# A nanobody against flagellar protein FliT

The surface of flagellar protein FliT that this nanobody covers consists of two helical stretches and the loop between them. The helices present hydrophobic side chains bordered by charged ones, while the loop offers both nonpolar surface and backbone groups available for hydrogen bonding.

Target sequence: MADTRHQLLDEALALTERMARLGDGDDWQAVIELEPQRRQLLQRAFATQLPVDEIMAERVRTILDLDKHLMALTVAARDRIAGDISRSSKGRAAANAYRAAGA

Starting nanobody: EVQLVESGGGVVQPGGSLRLSCAASGFTFSDYFLYWYRQAAGIERELIASISTEGQTYYVDSVKGRFTISRDNSENTMYLQMNSLRAEDTGLYYCAAYNIFGRFLYSYWGQGTLVTVSS

This is the structural model for those sequences.
Amino acid sequence: MADTRHQLLDEALALTERMARLGDGDDWQAVIELEPQRRQLLQRAFATQLPVDEIMAERVRTILDLDKHLMALTVAARDRIAGDISRSSKGRAAANAYRAAGA
Amino acid sequence: EVQLVESGGGVVQPGGSLRLSCAASGFTFSDYFLYWYRQAAGIERELIASISTEGQTYYVDSVKGRFTISRDNSENTMYLQMNSLRAEDTGLYYCAAYNIFGRFLYSYWGQGTLVTVSS
């Protein structure tokens, strides 16, 4: 039987994987809509302050690696938009909002 | 500049002790869960110990009872006390710090400090 914290991290990982696929497809509005759900799962997983075991640590590492990929995608989207100002103003705004909202 | 720097590695005989330190600059440990990993030759890095923001600790079975992780937030430093060292403890030891509780996720890694246990 998996620990409830393990289940919450698995859900957060699945959401992060979805966010990465959506970012690969430039659907940044969908990425923004998913981030609060991932944040809630992560906060719940660590709310009890119980020790972080090796399963949790591996899940967190994978989430962090995917999130770095997402952040790199936001930079790449910014650079494409600078080269073609007229093409995707909505996509550009959503990617910038995702990046800026955490800053 | 954000940095984690490990120190305290070296060569030691089986049964000996070493104390590793991990010092942070450019950020403070207080909001971070802290981790020690090790990497033996030809193997992926493996978690060996963790410590929560409130000091709760976890150890993998292979080091439980021999290693102690601790943190000193006022010194911005984490420690790993390693006792009863064995040949299989040989490897590069890395510290890591993760903060995943807000909108942005942060992780930092040190460069590693080498521990060699040989007779």
């Amino acid at each position: 039987m998996a620990d409830t914290r393990h289940q919450l991290l698995d859900e957060a990982l699945a959401l992060t994987e979805r966010m990465a696929r959506l970012g690969d497809g430039d659907d940044w509005q969908a990425v923004i809509e998913l981030e609060p759900q991932r944040r809630q799962l992560l906060q719940r997983a660590f709310a009890t302050q119980l020790p972080v075991d090796e399963i949790m640590a591996e899940r967190v590492r994978t989430i962090l690696d995917l999130d770095k990929h997402l952040m790199a995608l936001t930079v790449a989207a910014r650079d494409r938009i600078a080269g073609d100002i007229s093409r995707s103003s909505k996509g550009r705004a959503a990617a910038n909002a995702y990046r800026a909202a955490g800053a | 500049e954000v940095q984690l720097v490990e120190s305290g590695g070296g060569v030691v005989q089986p049964g000996g002790s070493l104390r590793l330190s991990c010092a942070a600059s450019g950020f403070t440990f207080s909001d971070y869960f802290l981790y020690w990993y090790r990497q033996a030759a030809g193997i992926e890095r493996e978690l060996i110990a963790s410590i929560s923001t409130e000091g709760q600790t976890y150890y993998v079975d292979s080091v439980k009872g021999r290693f102690t992780i601790s943190r000193d937030n006022s010194e911005n430093t984490m420690y790993l006390q390693m006792n009863s060292l064995r040949a299989e403890d040989t490897g590069l030891y890395y510290c890591a710090a993760y903060n995943i509780f807000g909108r942005f996720l942060y992780s930092y890694w040190g460069q590693g400090t080498l521990v060699t246990v040989s007779s």

Numbering is sequential along each chain, without an antibody scheme. At the start, CDR1 and CDR2 lie against the target loop around Gln49 and Val52, and CDR3 reaches helical target residues including Leu42, Phe46, Val60 and Leu64.

Each trial is compared with its parent, the best design up to that point. However reasonable they look, all structures and binding effects here are computed, not measured.

## Trial 1: Y35R

With Y35R in CDR1, predicted affinity falls sharply. The parent's Tyr35 rests against target Val52 and Ala57, whereas the arginine variant cannot be placed reliably on FliT. A charge is probably costly beside these nonpolar residues, and the starting design remains the parent.

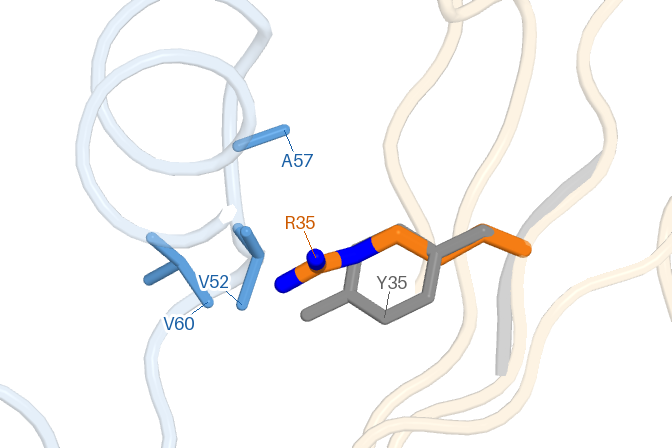
Y35R overlaid on the parent's pose, with the old side chain gray, the new one orange, and target Val52, Ala57 and Val60 blue. Only one of the repeated predictions is pictured each time, with dashes for its possible hydrogen bonds; only those that persist from model to model count as bonds in the text.

## Trial 2: Y35M

Y35M, at the same position, is predicted to improve binding. Methionine keeps the contact with target Val52 and gives up Ala57. Nearby, binder Ser50 gains packing against Val52 and binder Ser52 a hydrogen bond to the backbone of target Gln49, although some contacts elsewhere are lost. A slimmer, flexible hydrophobe may let CDR2 settle against the loop. This variant becomes the parent.

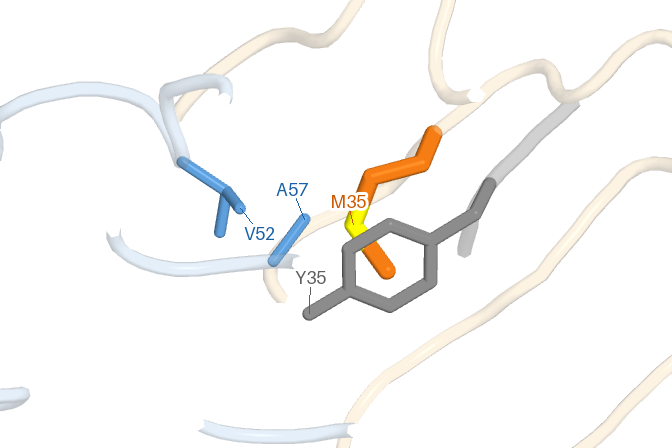
Y35M beside target Val52 and Ala57.

## Trial 3: T53P+Y98L

The modelled interface improves when T53P in CDR2 is combined with Y98L in CDR3. Thr53 forms a hydrogen bond with target Gln49, which proline only grazes. Leu98 retains the tyrosine's contacts with target Phe46 and Val60 but loses Val52. Leucine may suit this nonpolar patch, and proline may stiffen CDR2, but their contributions cannot be separated. Both mutations are carried forward.

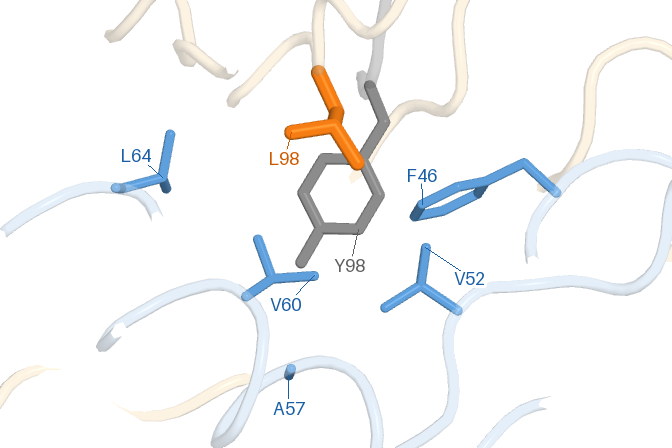
Y98L among target Phe46, Val52, Ala57, Val60 and Leu64.

## Trial 4: E54K

Reversing a CDR2 charge with E54K leaves predicted affinity about the same. Glutamate and lysine both lie against the neutral target Gln49, so the sign of the charge seems to matter little. The parent is retained.

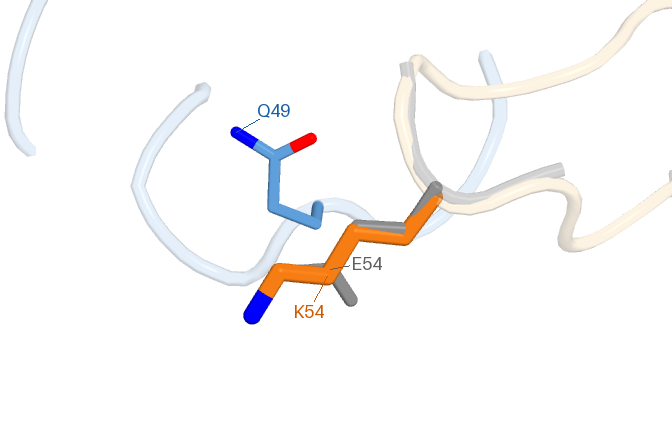
E54K next to target Gln49.

## Trial 5: S52W+I100T

Pairing S52W in CDR2 with I100T in CDR3 is computed to be strongly unfavorable. In the parent, Ser52 hydrogen-bonds to the backbone of target Gln49 and touches Pro51, while binder Ile100 meets target Phe46. The variant has no dependable bound arrangement. Tryptophan could crowd the loop and threonine could weaken a hydrophobic contact, so either or both may be responsible. Neither is kept.

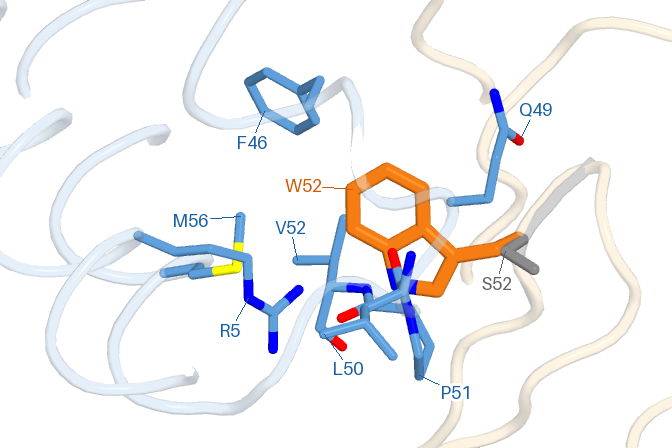
S52W superimposed on the parent's pose, with target residues including Phe46, Gln49, Leu50, Pro51 and Val52.

## Trial 6: M35Y

M35Y restores the starting tyrosine, and predicted affinity is much lower. Met35 only brushes target Val52 in this parent, whereas tyrosine packs against it, and binder Arg103 gains a contact with target Tyr98. These added contacts do not explain the loss. Methionine stays.

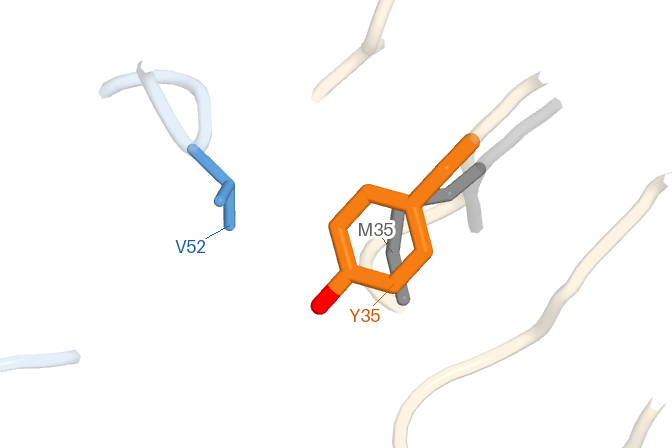
M35Y beside target Val52.

## Trial 7: R103G

Predicted affinity rises when R103G removes a CDR3 side chain. Arg103 lies against target Glu35 and hydrogen-bonds through its backbone to target Arg38, but its charge sits close to that of target Arg39. Glycine makes only glancing contact with this helix.

The neighboring binder residues also change partners. Phe104 leaves target Asp67 and Met71, and Leu105 trades a backbone hydrogen bond to Asp67 for packing against target Leu42 and Phe46. Relief of repulsion and a better seat for Leu105 may both contribute. The variant is the new parent.

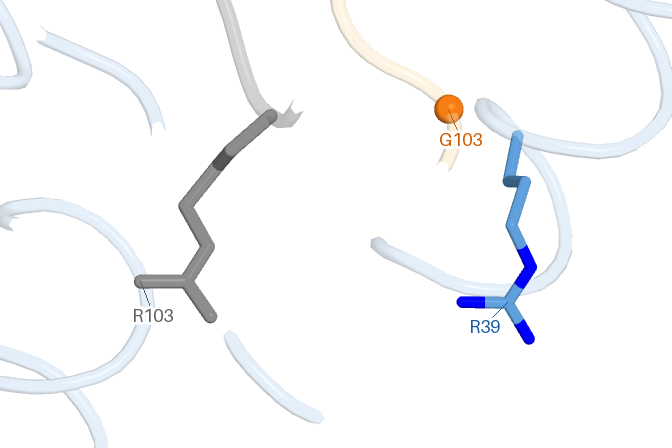
R103G near target Arg39, with the old binder laid onto the new pose.

## Trial 8: F101L+G103R

The CDR3 pair F101L+G103R is predicted to impair binding. Neither phenylalanine nor leucine at binder position 101 holds a persistent contact with FliT. The returning Arg103 forms a salt bridge with target Glu35 and touches target Ala101, but also lies against the like-charged Arg39. Trial 7 makes arginine the likelier cause, though an effect of F101L is not excluded. The parent stands.

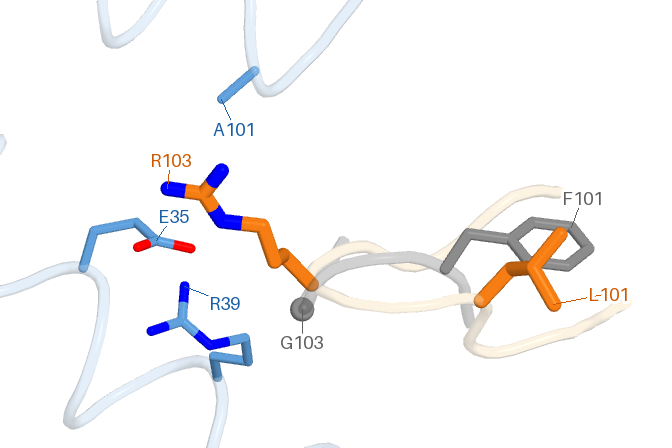
F101L+G103R with target Glu35, Arg39 and Ala101.

## Trial 9: E54G

E54G is computed to be roughly neutral. The binder's glutamate leans on target Gln49, and glycine all but gives up that contact. Taken with the lysine result, this suggests that the side chain contributes little. The parent keeps Glu54.

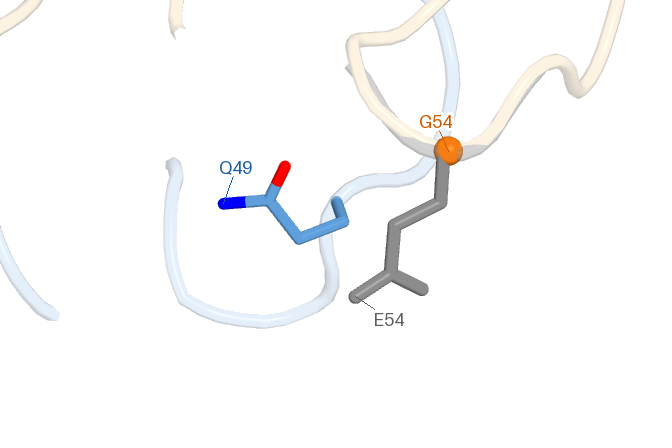
E54G next to target Gln49.

## Trial 10: S50I

The modelled interface deteriorates severely with S50I in CDR2. Ser50 both packs against target Val52 and hydrogen-bonds to its backbone, and no trustworthy placement emerges for the variant. Isoleucine lacks the hydroxyl and adds branched bulk, probably where there is little room. Serine is retained.

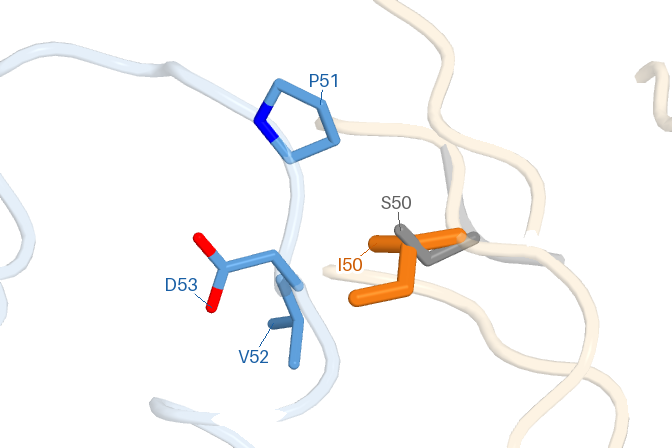
S50I overlaid on the parent's pose, with target Pro51, Val52 and Asp53.

## Trial 11: M35Y

In the parent that now carries Gly103, M35Y again gives a far lower predicted affinity. Met35 sits against target Val52, while tyrosine merely skims target Val52 and Val60. Binder Ser107 gains a contact with target Leu64, but binder Leu105 loses target Phe46. The rigid ring may disturb how the nanobody seats, and the mutation is dropped.

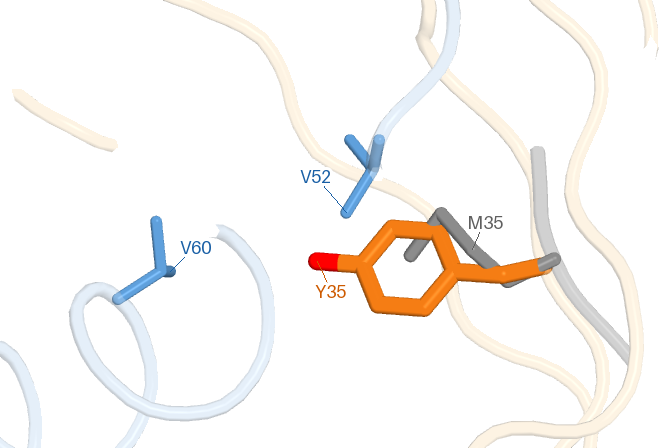
M35Y with target Val52 and Val60.

## Trial 12: G103D

Introducing a negative charge with G103D makes predicted affinity fall. Where glycine hardly engages the helix, aspartate forms a salt bridge with target Arg39 and a backbone hydrogen bond to Arg38, but also approaches the like-charged target Glu35. This mirrors arginine: with opposite charges side by side on FliT, either sign apparently meets some repulsion. Gly103 stays.

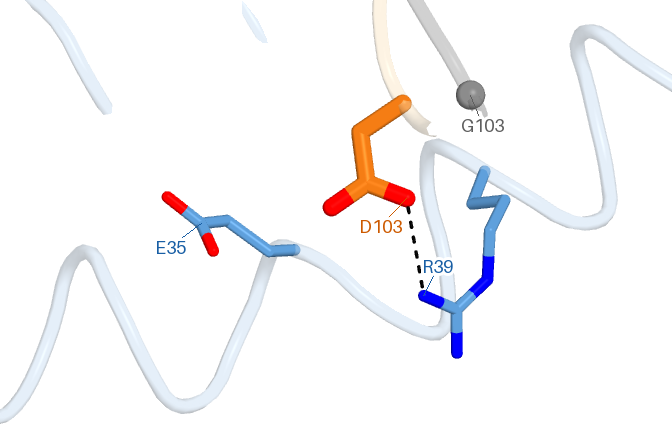
G103D with target Glu35 and Arg39.

## Trial 13: G103W

A large neutral replacement, G103W, is computed to be unfavorable. Unlike glycine, tryptophan rests on target Glu35 and bonds through its backbone to Arg38. Binder Phe104 gains target Asp67 and Leu70, but binder Leu105 loses target Leu42 and Phe46. Charge alone therefore cannot explain the preference at position 103, and glycine's small size or backbone freedom probably matters too. The parent is unchanged.

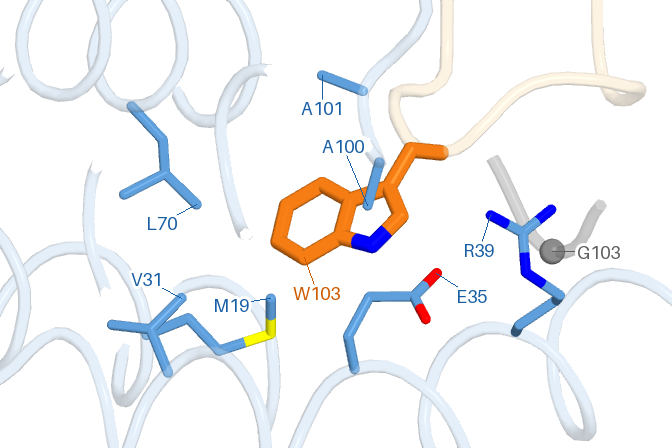
G103W with target residues including Glu35, Arg39 and Leu70, the old binder laid onto the new pose.

## Trial 14: F33W

Predicted affinity holds about level with F33W in CDR1. Tryptophan preserves the phenylalanine's contacts with target Phe46, Gln49 and Val52, adding Pro51 and a hydrogen bond to the Leu50 backbone. The site seems to accommodate either aromatic ring without rewarding the extra contacts. Phe33 is retained.

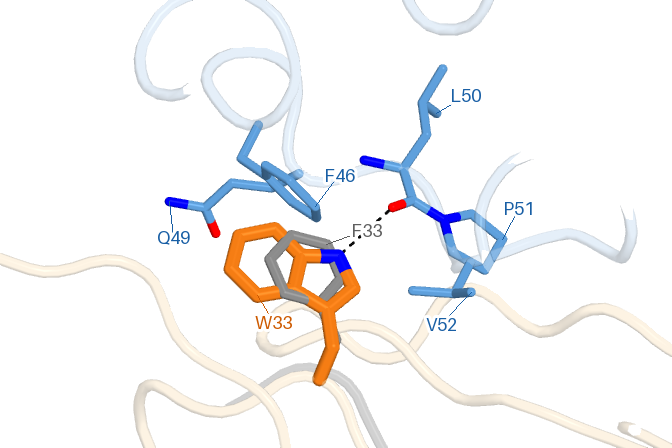
F33W among target Phe46, Gln49, Leu50, Pro51 and Val52.

## Trial 15: L105F

With L105F in CDR3, the modelled interface deteriorates. Leu105 spans both helices, touching target Leu42, Phe46, Val60, Ile63 and Leu64. Phenylalanine lies instead against target Leu70 and Met71, which suggests that the ring, though hydrophobic, fits the leucine's site poorly. Leucine stays.

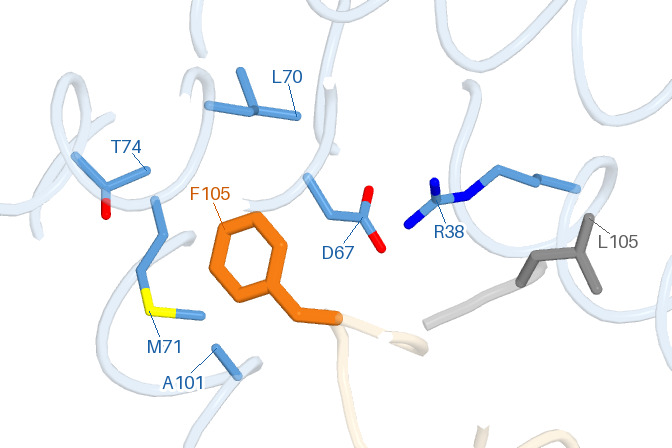
L105F with target residues including Asp67, Leu70 and Met71, the old binder superimposed on the new pose.

## Trial 16: S52I

S52I in CDR2 is predicted to impair binding. Serine touches target Pro51 and hydrogen-bonds to the Gln49 backbone, whereas isoleucine packs along Gln49, Leu50 and Pro51 without that bond. The broader packing apparently fails to repay the lost polar interaction, a loss that may also contribute in trial 5. The mutation is not adopted.

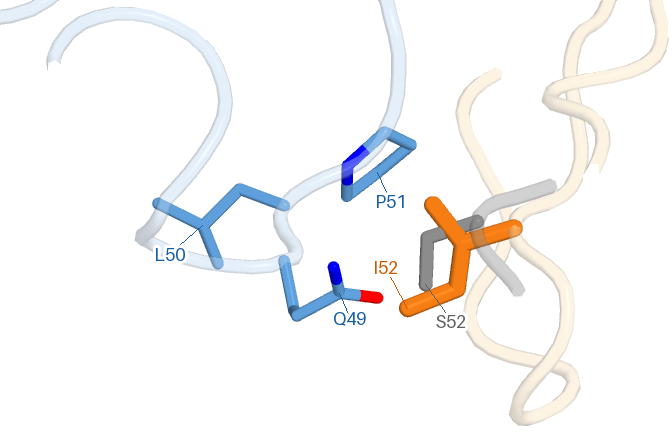
S52I beside target Gln49, Leu50 and Pro51.

## The resulting design

The best design of the series comes from trial 7 and carries Y35M+T53P+Y98L+R103G. Its predicted affinity is much higher than that of the start, although confidence in the modelled interface is moderate.

Final nanobody: EVQLVESGGGVVQPGGSLRLSCAASGFTFSDYFLMWYRQAAGIERELIASISPEGQTYYVDSVKGRFTISRDNSENTMYLQMNSLRAEDTGLYYCAALNIFGGFLYSYWGQGTLVTVSS

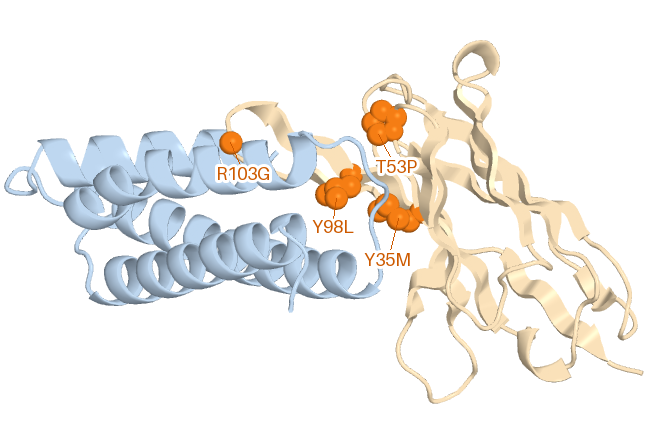
The whole final complex, with FliT pale blue, the nanobody pale orange, and side chains that differ from the start as orange spheres.

## What FliT wants from a binder

Along the target loop, the predictions favor small hydrogen-bonding side chains: binder Ser50 and Ser52 engage the backbone of target Val52 and Gln49, respectively. Beside them, binder position 35 does better with flexible, nonpolar methionine than with tyrosine or arginine, and position 33 accepts phenylalanine or tryptophan. Binder position 54 tolerates either charge or no side chain.

On the helices, the favored design gathers the aliphatic Leu98, Ile100 and Leu105 around target Phe46. The evidence is most direct for Leu105, since Leu98 is tested only together with Pro53, and Ile100 is replaced only alongside Ser52. Facing target Glu35 and Arg39, binder position 103 does best as glycine.

The predictions argue against bulky replacements for the two serines, a charged or large side chain at 103, and the aromatic rings tried at 35 and 105. Added contacts alone are a poor guide to predicted affinity on this surface.